# Side-chain replacements in a minibinder against VapC

The target is the tRNA(fMet)-specific endonuclease VapC from Bacteroidota.

Target sequence: MNLLLDTNILIYLIKDPSSQLLENVINPNKENILVSVISIGELKSIALQNNWGVRKLQTVETVLDKVSIVEVSESLINTYAEIDAFSQRRNPSYTDYPFSTPRNMGKNDLWIASTAALLGLKVVTTDADFNHLHQIFIEVQTVKPDLFRS

Starting binder sequence: MSEEEREELRRELEELARGVYLAVMRAIDEAYFAAYEANGGKFKGLDVDAVVSLKREVRRLYERFMEAVRRQ

Computed backbone of the complex, before any changes:
Amino acid sequence: MNLLLDTNILIYLIKDPSSQLLENVINPNKENILVSVISIGELKSIALQNNWGVRKLQTVETVLDKVSIVEVSESLINTYAEIDAFSQRRNPSYTDYPFSTPRNMGKNDLWIASTAALLGLKVVTTDADFNHLHQIFIEVQTVKPDLFRS
Amino acid sequence: MSEEEREELRRELEELARGVYLAVMRAIDEAYFAAYEANGGKFKGLDVDAVVSLKREVRRLYERFMEAVRRQ
Repeated sequence: MNLLLDTNILIYLIKDPSSQLLENVINPNKENILVSVISIGELKSIALQNNWGVRKLQTVETVLDKVSIVEVSESLINTYAEIDAFSQRRNPSYTDYPFSTPRNMGKNDLWIASTAALLGLKVVTTDADFNHLHQIFIEVQTVKPDLFRS
Repeated sequence: MSEEEREELRRELEELARGVYLAVMRAIDEAYFAAYEANGGKFKGLDVDAVVSLKREVRRLYERFMEAVRRQ
């Protein structure tokens, strides 16, 4: 199953450029790795805000050379609307919700989830923001942050 | 059939249905991703509405089956 990395996973890869994290934890099966242009925009904003130096910016380019970049497209619009309405528990096409509290997903997370849903990608993430979509719209792989530093 | 046996049968049917649903969705996803790659990694020119509609129908059938099982 091909992977879609969220912004936080990209940041961890930049901060720890060893191939072991990528090869052993994130992509042990050597699948294709994709990244939304949304996440690249967030990463570059973070790089500017934190005044990243030449060495770390070179690491960004090295990591981005290993991934396929997915565009934001009008083709994602209907999927975006369905996921957001489902997350709010107000999608009339769905009667079975595996969560009781409506979720107001972040806008960038909605675009990332829509990309994964349309292309059949597994979202690799560090948090729980996608968990209610698992095996309904997308596949979710949550990677615990402590695995990046042990 | 005891109530305990009926509950176990319901769980088995639910697990089977979920497995079939996920397998069908995976097959659709693999076909669409192959088309996306053949299209140079672009959405333009692909029939997005067809794949979204197909996956919605598969989900609807799955939910109808699960509703029927849970009423047993």

All structures and effects on binding are a model's predictions, plausible perhaps, but unmeasured.

## Trial 1: p.Arg26Ile/p.Phe33Leu

The pair p.Arg26Ile/p.Phe33Leu, in the binder's first helix, is predicted to weaken binding greatly and is discarded. Arg26 only grazes the target, whereas Phe33 rests against target Asn2, Leu34, Leu119 and Leu121. Leucine may be too small for this largely hydrophobic patch, but the variant cannot be placed reliably, and either replacement could be responsible.

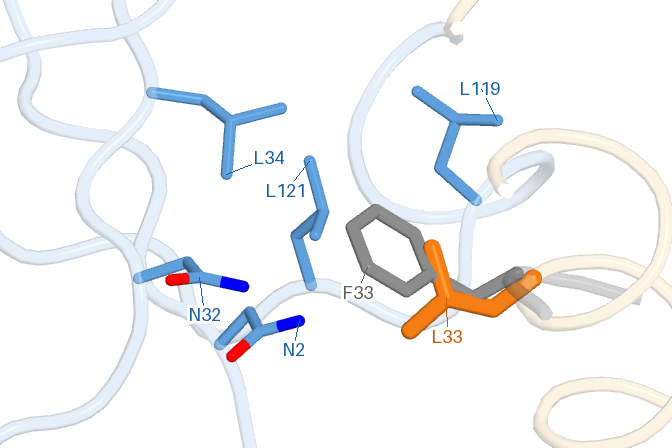
Binder p.Phe33Leu, with the old side chain gray, the new one orange, and target residues including Leu34, Leu119 and Leu121 blue. The close-ups each come from a single predicted structure, whose polar contacts are dashed; some don't hold up in repeat predictions, and the text doesn't count them.

## Trial 2: p.Arg18Leu

In the first helix, p.Arg18Leu is predicted to be tolerated, without gain, so the starting design stays. Arginine forms a hydrogen bond to target Gln135, which leucine merely brushes. That bond appears to contribute little in this setting.

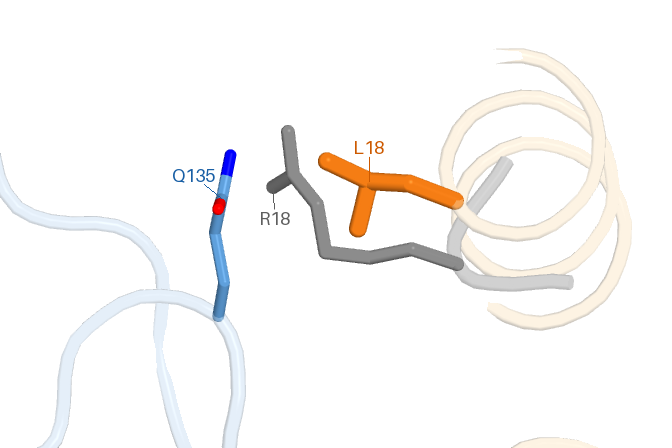
Binder p.Arg18Leu beside target Gln135.

## Trial 3: p.Tyr32Phe

With p.Tyr32Phe the modelled interface improves, giving a new best design so far. Both rings reach from the first helix to target Leu118 and Leu119. Since only the hydroxyl is removed, these leucines probably favor a wholly nonpolar partner, which costs less to withdraw from water.

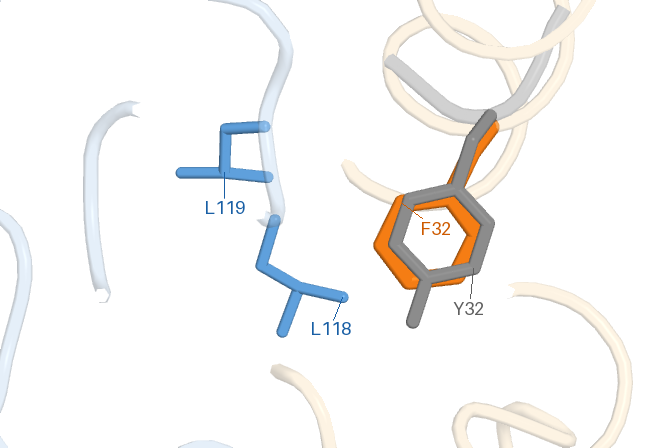
Binder p.Tyr32Phe with target Leu118 and Leu119.

## Trial 4: p.Leu13Phe/p.Val52Glu

The variant p.Leu13Phe/p.Val52Glu ranks about level with the best design so far and is not kept. Binder position 13 has no lasting target contact with either side chain. In the second helix, Val52 skims target Thr79, Glu82 and Leu118, while glutamate forms hydrogen bonds to target Asn78 and Thr79. The cost of bringing a carboxylate near Glu82 may offset these bonds.

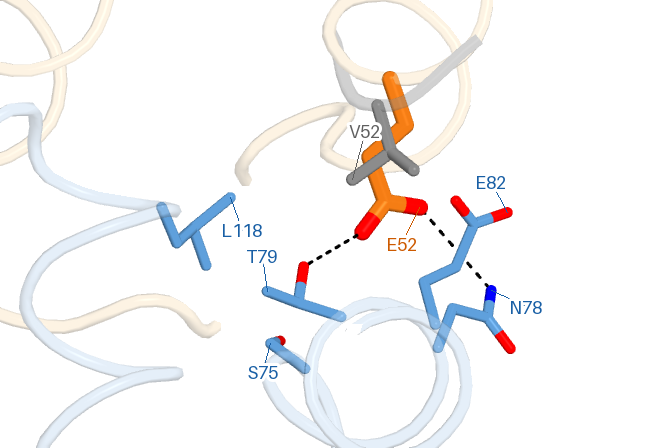
Binder p.Val52Glu among target Asn78, Thr79, Glu82 and Leu118.

## Trial 5: p.Lys55Phe/p.Arg70Gln

A much weaker binder is expected from p.Lys55Phe/p.Arg70Gln, and both second-helix replacements are dropped. Beforehand, Lys55 donates a hydrogen bond to the backbone of target Ala117, and Arg70 forms a salt bridge with target Asp96. Phenylalanine cannot donate such a bond, and glutamine has no charge. Either loss could matter, though the variant's bound position is too uncertain to inspect.

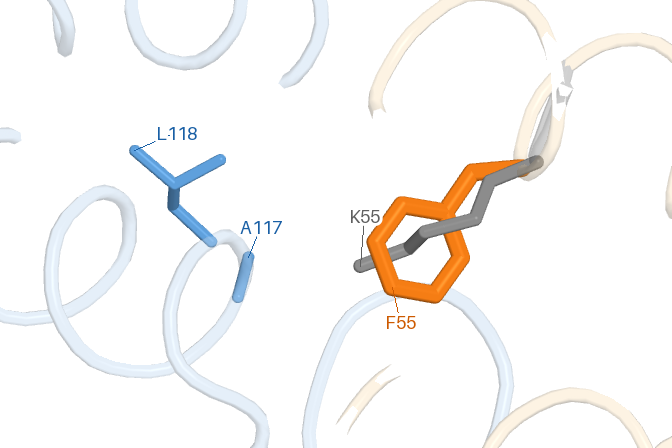
Binder p.Lys55Phe overlaid on the earlier design's pose, with target Ala117 and Leu118.

## Trial 6: p.Tyr21Val/p.Lys55Leu

The combination p.Tyr21Val/p.Lys55Leu ranks far lower and is set aside. It removes the groups through which binder Tyr21, in the first helix, and Lys55 bond to the target backbone at Ile136 and Ala117, respectively. No dependable complex emerges. Both variants with a hydrophobic residue at position 55 fare badly, suggesting a need for a polar donor, although neither changes Lys55 alone.

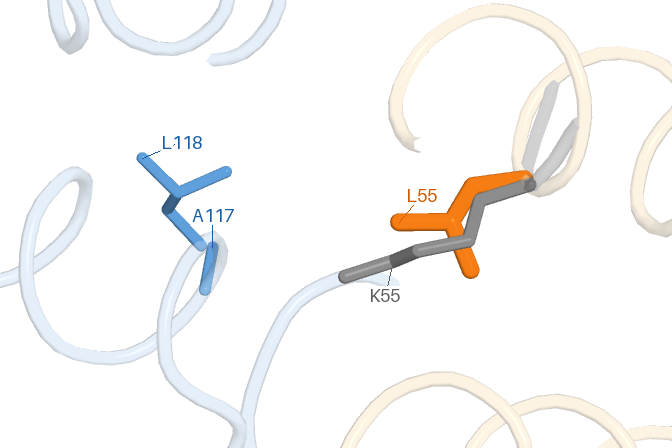
Binder p.Lys55Leu superposed on the earlier design's pose, beside target Ala117 and Leu118.

## Trial 7: p.Phe32Leu/p.Glu63Arg

The modelled interface deteriorates with p.Phe32Leu/p.Glu63Arg, which is not carried forward. Binder Leu32 still meets target Leu118 but no longer reaches Leu119. In the second helix, Glu63 lies against target Tyr94 and bonds to the side chain and backbone of Thr95; arginine exchanges these contacts for a hydrogen bond to the backbone of target Ser93. Both the smaller hydrophobic contact and the polar rearrangement are plausible causes.

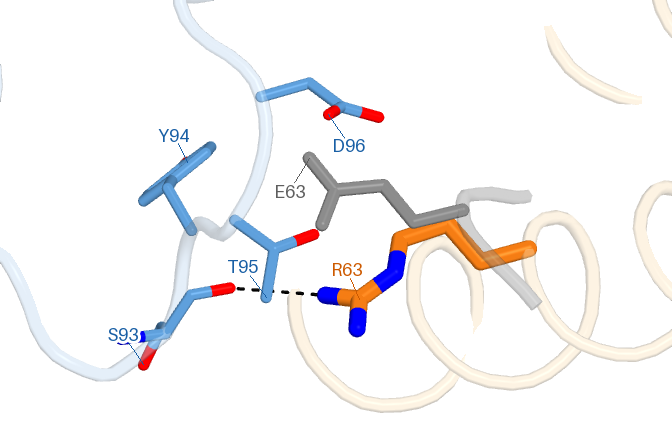
Binder p.Glu63Arg with target Ser93, Tyr94, Thr95 and Asp96.

## Trial 8: p.Tyr21Met/p.Phe43Tyr

Predicted binding is essentially unchanged by p.Tyr21Met/p.Phe43Tyr, and neither replacement is retained. Met21 gives up the bond to the backbone of target Ile136. In the binder's loop, Tyr43 keeps target Ser73, Ser75, Leu118 and Leu119 as partners but loses Val70 and Leu76. A new hydrogen bond from binder Arg59 to the backbone of target Gln135 may compensate. Tyr21 thus seems dispensable, which casts more suspicion on the loss of Lys55 in trial 6.

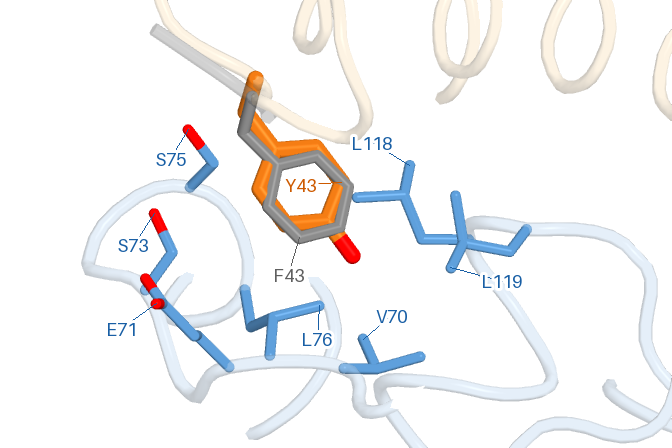
Binder p.Phe43Tyr amid target Val70, Ser73, Ser75, Leu76, Leu118 and Leu119.

## Trial 9: p.Arg18Met/p.Leu22Ala

The first-helix pair p.Arg18Met/p.Leu22Ala is predicted to be neutral, leaving the best design so far in place. In that design Leu22 leans on target Gln135, which Arg18 scarcely reaches. Neither new residue engages the target consistently, so these contacts appear to carry little weight here.

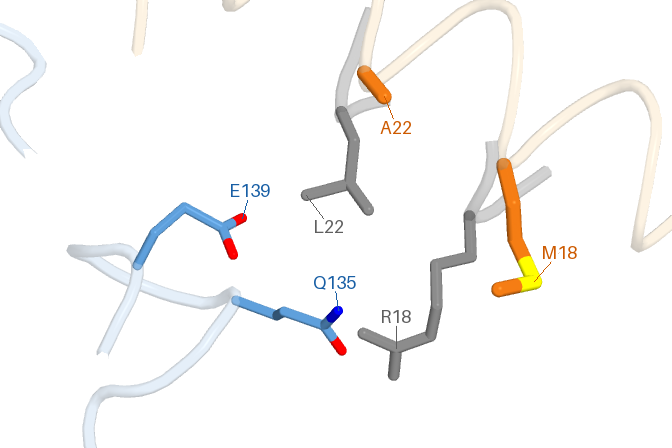
Binder p.Arg18Met/p.Leu22Ala with target Gln135 and Glu139.

## Trial 10: p.Ala27Pro/p.Arg56Ser

Together, p.Ala27Pro/p.Arg56Ser are predicted to strengthen binding, and both are carried forward. In the second helix, the salt bridge from Arg56 to target Glu82 becomes a hydrogen bond from serine. Binder Arg59 gains a bond to the backbone of target Ile136 and contact with Phe137, while binder Arg60 settles against target Ser93.

The shorter side chain may let this helix seat more closely. Position 27 has no persistent target contact before or after, but proline could bend the first helix, so the credit cannot be assigned.

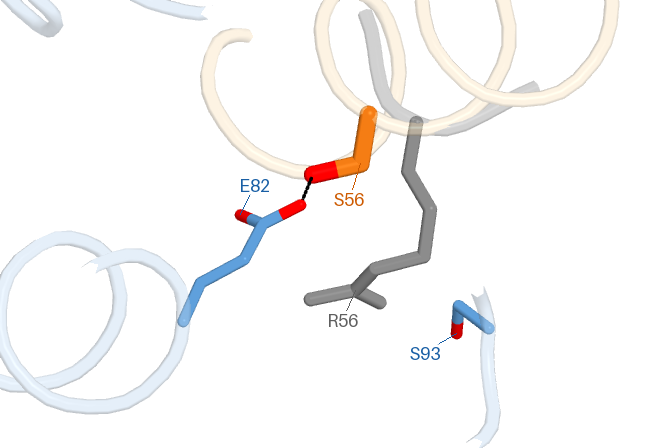
Binder p.Arg56Ser with target Glu82 and Ser93.

## Trial 11: p.Leu22Ala/p.Glu37Met

The ranking hardly moves with p.Leu22Ala/p.Glu37Met, and these first-helix replacements are left behind. Ala22 loses a glancing contact with target Glu139, and position 37 trades a faint touch on target Asn32 for one on Ser68. Binder Phe33 picks up target Asn32, while binder Arg18 loses its bond to Gln135 and Arg60 its contact with Ser93. These shifts seem either minor or mutually cancelling.

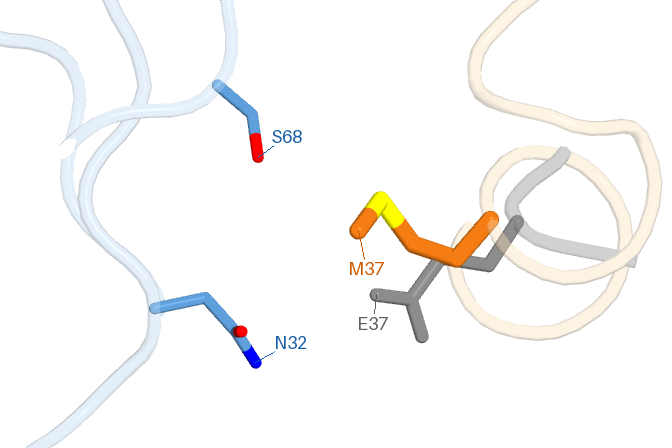
Binder p.Glu37Met with target Asn32 and Ser68.

## Trial 12: p.Gly19Ala/p.Glu63Ala

The variant p.Gly19Ala/p.Glu63Ala ranks higher and becomes the best design so far. By now Glu63 only rests on target Tyr94, without its earlier bonds to Thr95, and alanine preserves that contact without the charge. Position 19 remains out of regular contact, but alanine may steady the first helix better than glycine.

Next door, binder Arg18 shifts its hydrogen bond to the backbone of target Gln135 and gains a salt bridge with Glu139. Binder Arg59 adds a bond to the backbone of target Ala117. Either alanine could underlie these gains.

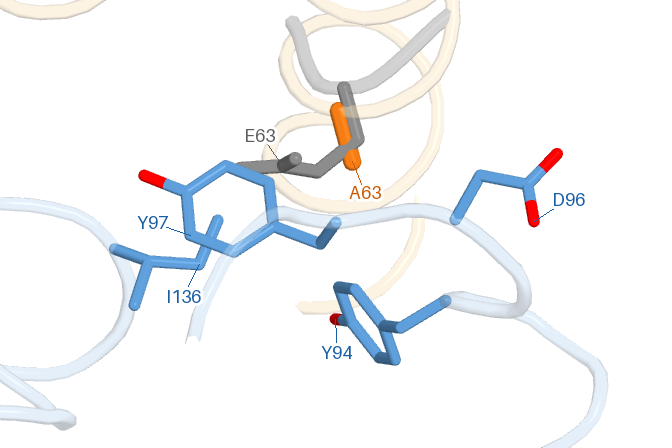
Binder p.Glu63Ala with target Tyr94, Asp96, Tyr97 and Ile136.

## Trial 13: p.Arg18Asn/p.Tyr36Lys

In the first helix, p.Arg18Asn/p.Tyr36Lys is predicted to be severely damaging and is rejected. The short Asn18 loses target Gln135 and Glu139. Lys36 still meets target Leu119 but puts a charged chain where an aromatic ring was. Binder Phe33 loses target Asn2 and Leu119, and binder Phe43 exchanges target Ser73 for Glu71.

Lysine may disturb this aromatic cluster. Arg18, though replaceable earlier, may also matter more now that it forms a salt bridge.

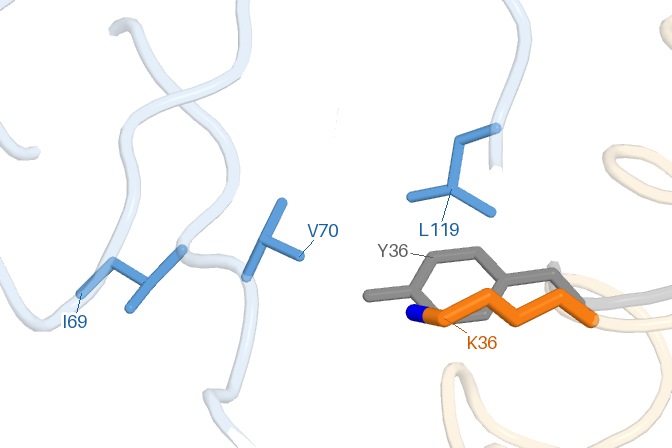
Binder p.Tyr36Lys beside target Ile69, Val70 and Leu119.

## Trial 14: p.Glu37Asp/p.Glu67Leu

A binder of similar strength is expected from p.Glu37Asp/p.Glu67Leu, so nothing is adopted. Asp37 loses a marginal contact with target Asn32. In the second helix, leucine lies against target Asp96 as Glu67 does, and binder Ala63 gains contact with target Tyr97. Position 67 appears to have little preference for charge.

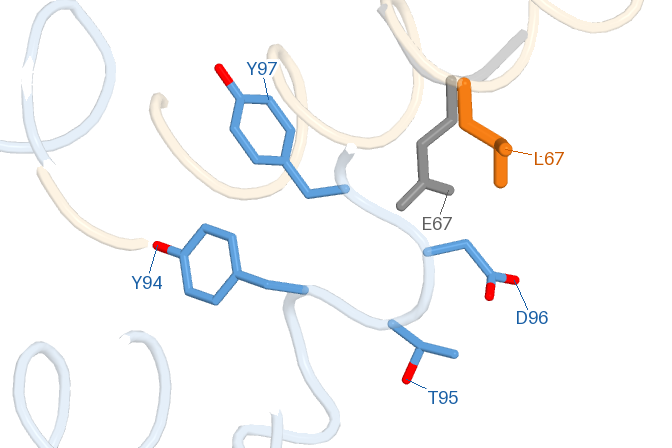
Binder p.Glu67Leu with target Tyr94, Thr95, Asp96 and Tyr97.

## Trial 15: p.Lys42Gln/p.Val48Ala

The replacements p.Lys42Gln/p.Val48Ala are predicted to be tolerated, but bring no advantage and are not kept. Gln42, in the binder's loop, forfeits a salt bridge with target Glu71. In the second helix, Ala48 hardly reaches target Ser75 and Leu118, on which valine sits, and binder Tyr62 loses target Ile136. The contacts do not explain why these losses cost so little.

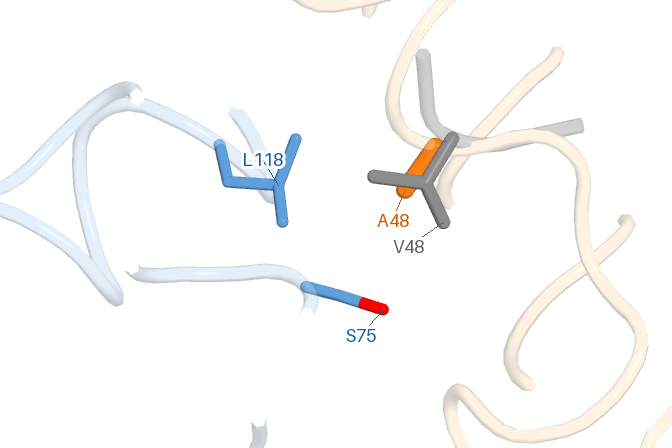
Binder p.Val48Ala beside target Ser75 and Leu118.

## Trial 16: p.Ile28Leu/p.Phe32Leu

With p.Ile28Leu/p.Phe32Leu in the first helix, the design ranks lower, and the pair is discarded. Neither residue at position 28 holds a target contact, while Leu32 again keeps target Leu118 and loses Leu119. Binder Lys42, Val48 and Tyr62 also lose target Glu71, Leu118 and Ile136, respectively. Both Leu32 variants decline, suggesting that a ring is needed to span the target leucines, although neither isolates this replacement.

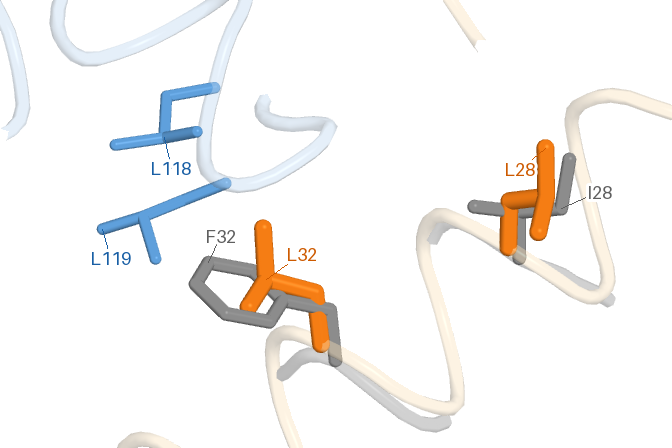
Binder p.Ile28Leu/p.Phe32Leu with target Leu118 and Leu119.

## The resulting design

The overall best is the design from trial 12, carrying p.Gly19Ala/p.Ala27Pro/p.Tyr32Phe/p.Arg56Ser/p.Glu63Ala. It ranks far above the start, and its interface is predicted with confidence.

Final sequence: MSEEEREELRRELEELARAVYLAVMRPIDEAFFAAYEANGGKFKGLDVDAVVSLKSEVRRLYARFMEAVRRQ

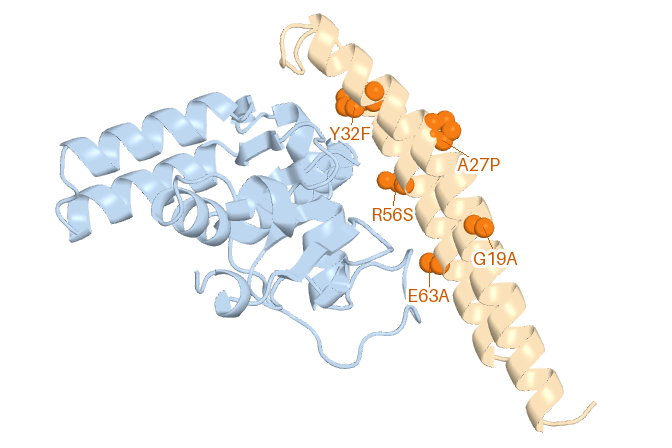
The whole final complex, with the target pale blue, the binder pale orange and side chains that differ from the start as orange spheres.

## What the predictions favor

The predictions favor aromatic side chains around target Leu118 and Leu119, supplied by binder Phe32, Phe33, Tyr36 and Phe43. The clearest preference is for phenylalanine over tyrosine at position 32, the only gain traced to a single replacement. Tyrosine appears acceptable at position 43.

Long hydrogen-bond donors complement this cluster. Binder Lys55 reaches the target backbone at Ala117 and Leu118, and binder Arg59 reaches it at Ala117, Ile136 and Phe137, although position 59 is never varied. Binder Arg18 engages target Gln135 and Glu139 and seems worth keeping once that salt bridge forms.

Small residues appear to suit binder positions 56 and 63, with serine facing target Glu82 and alanine facing target Tyr94, though they arrive alongside binder Pro27 and Ala19, respectively. Binder positions 13, 21, 22, 37, 42, 48, 52 and 67 each accept a replacement with little net predicted effect.

The predictions argue against leucine at binder positions 32 or 33, lysine at 36 and a hydrophobic residue at 55, with the caution that each of these warnings rests on paired replacements.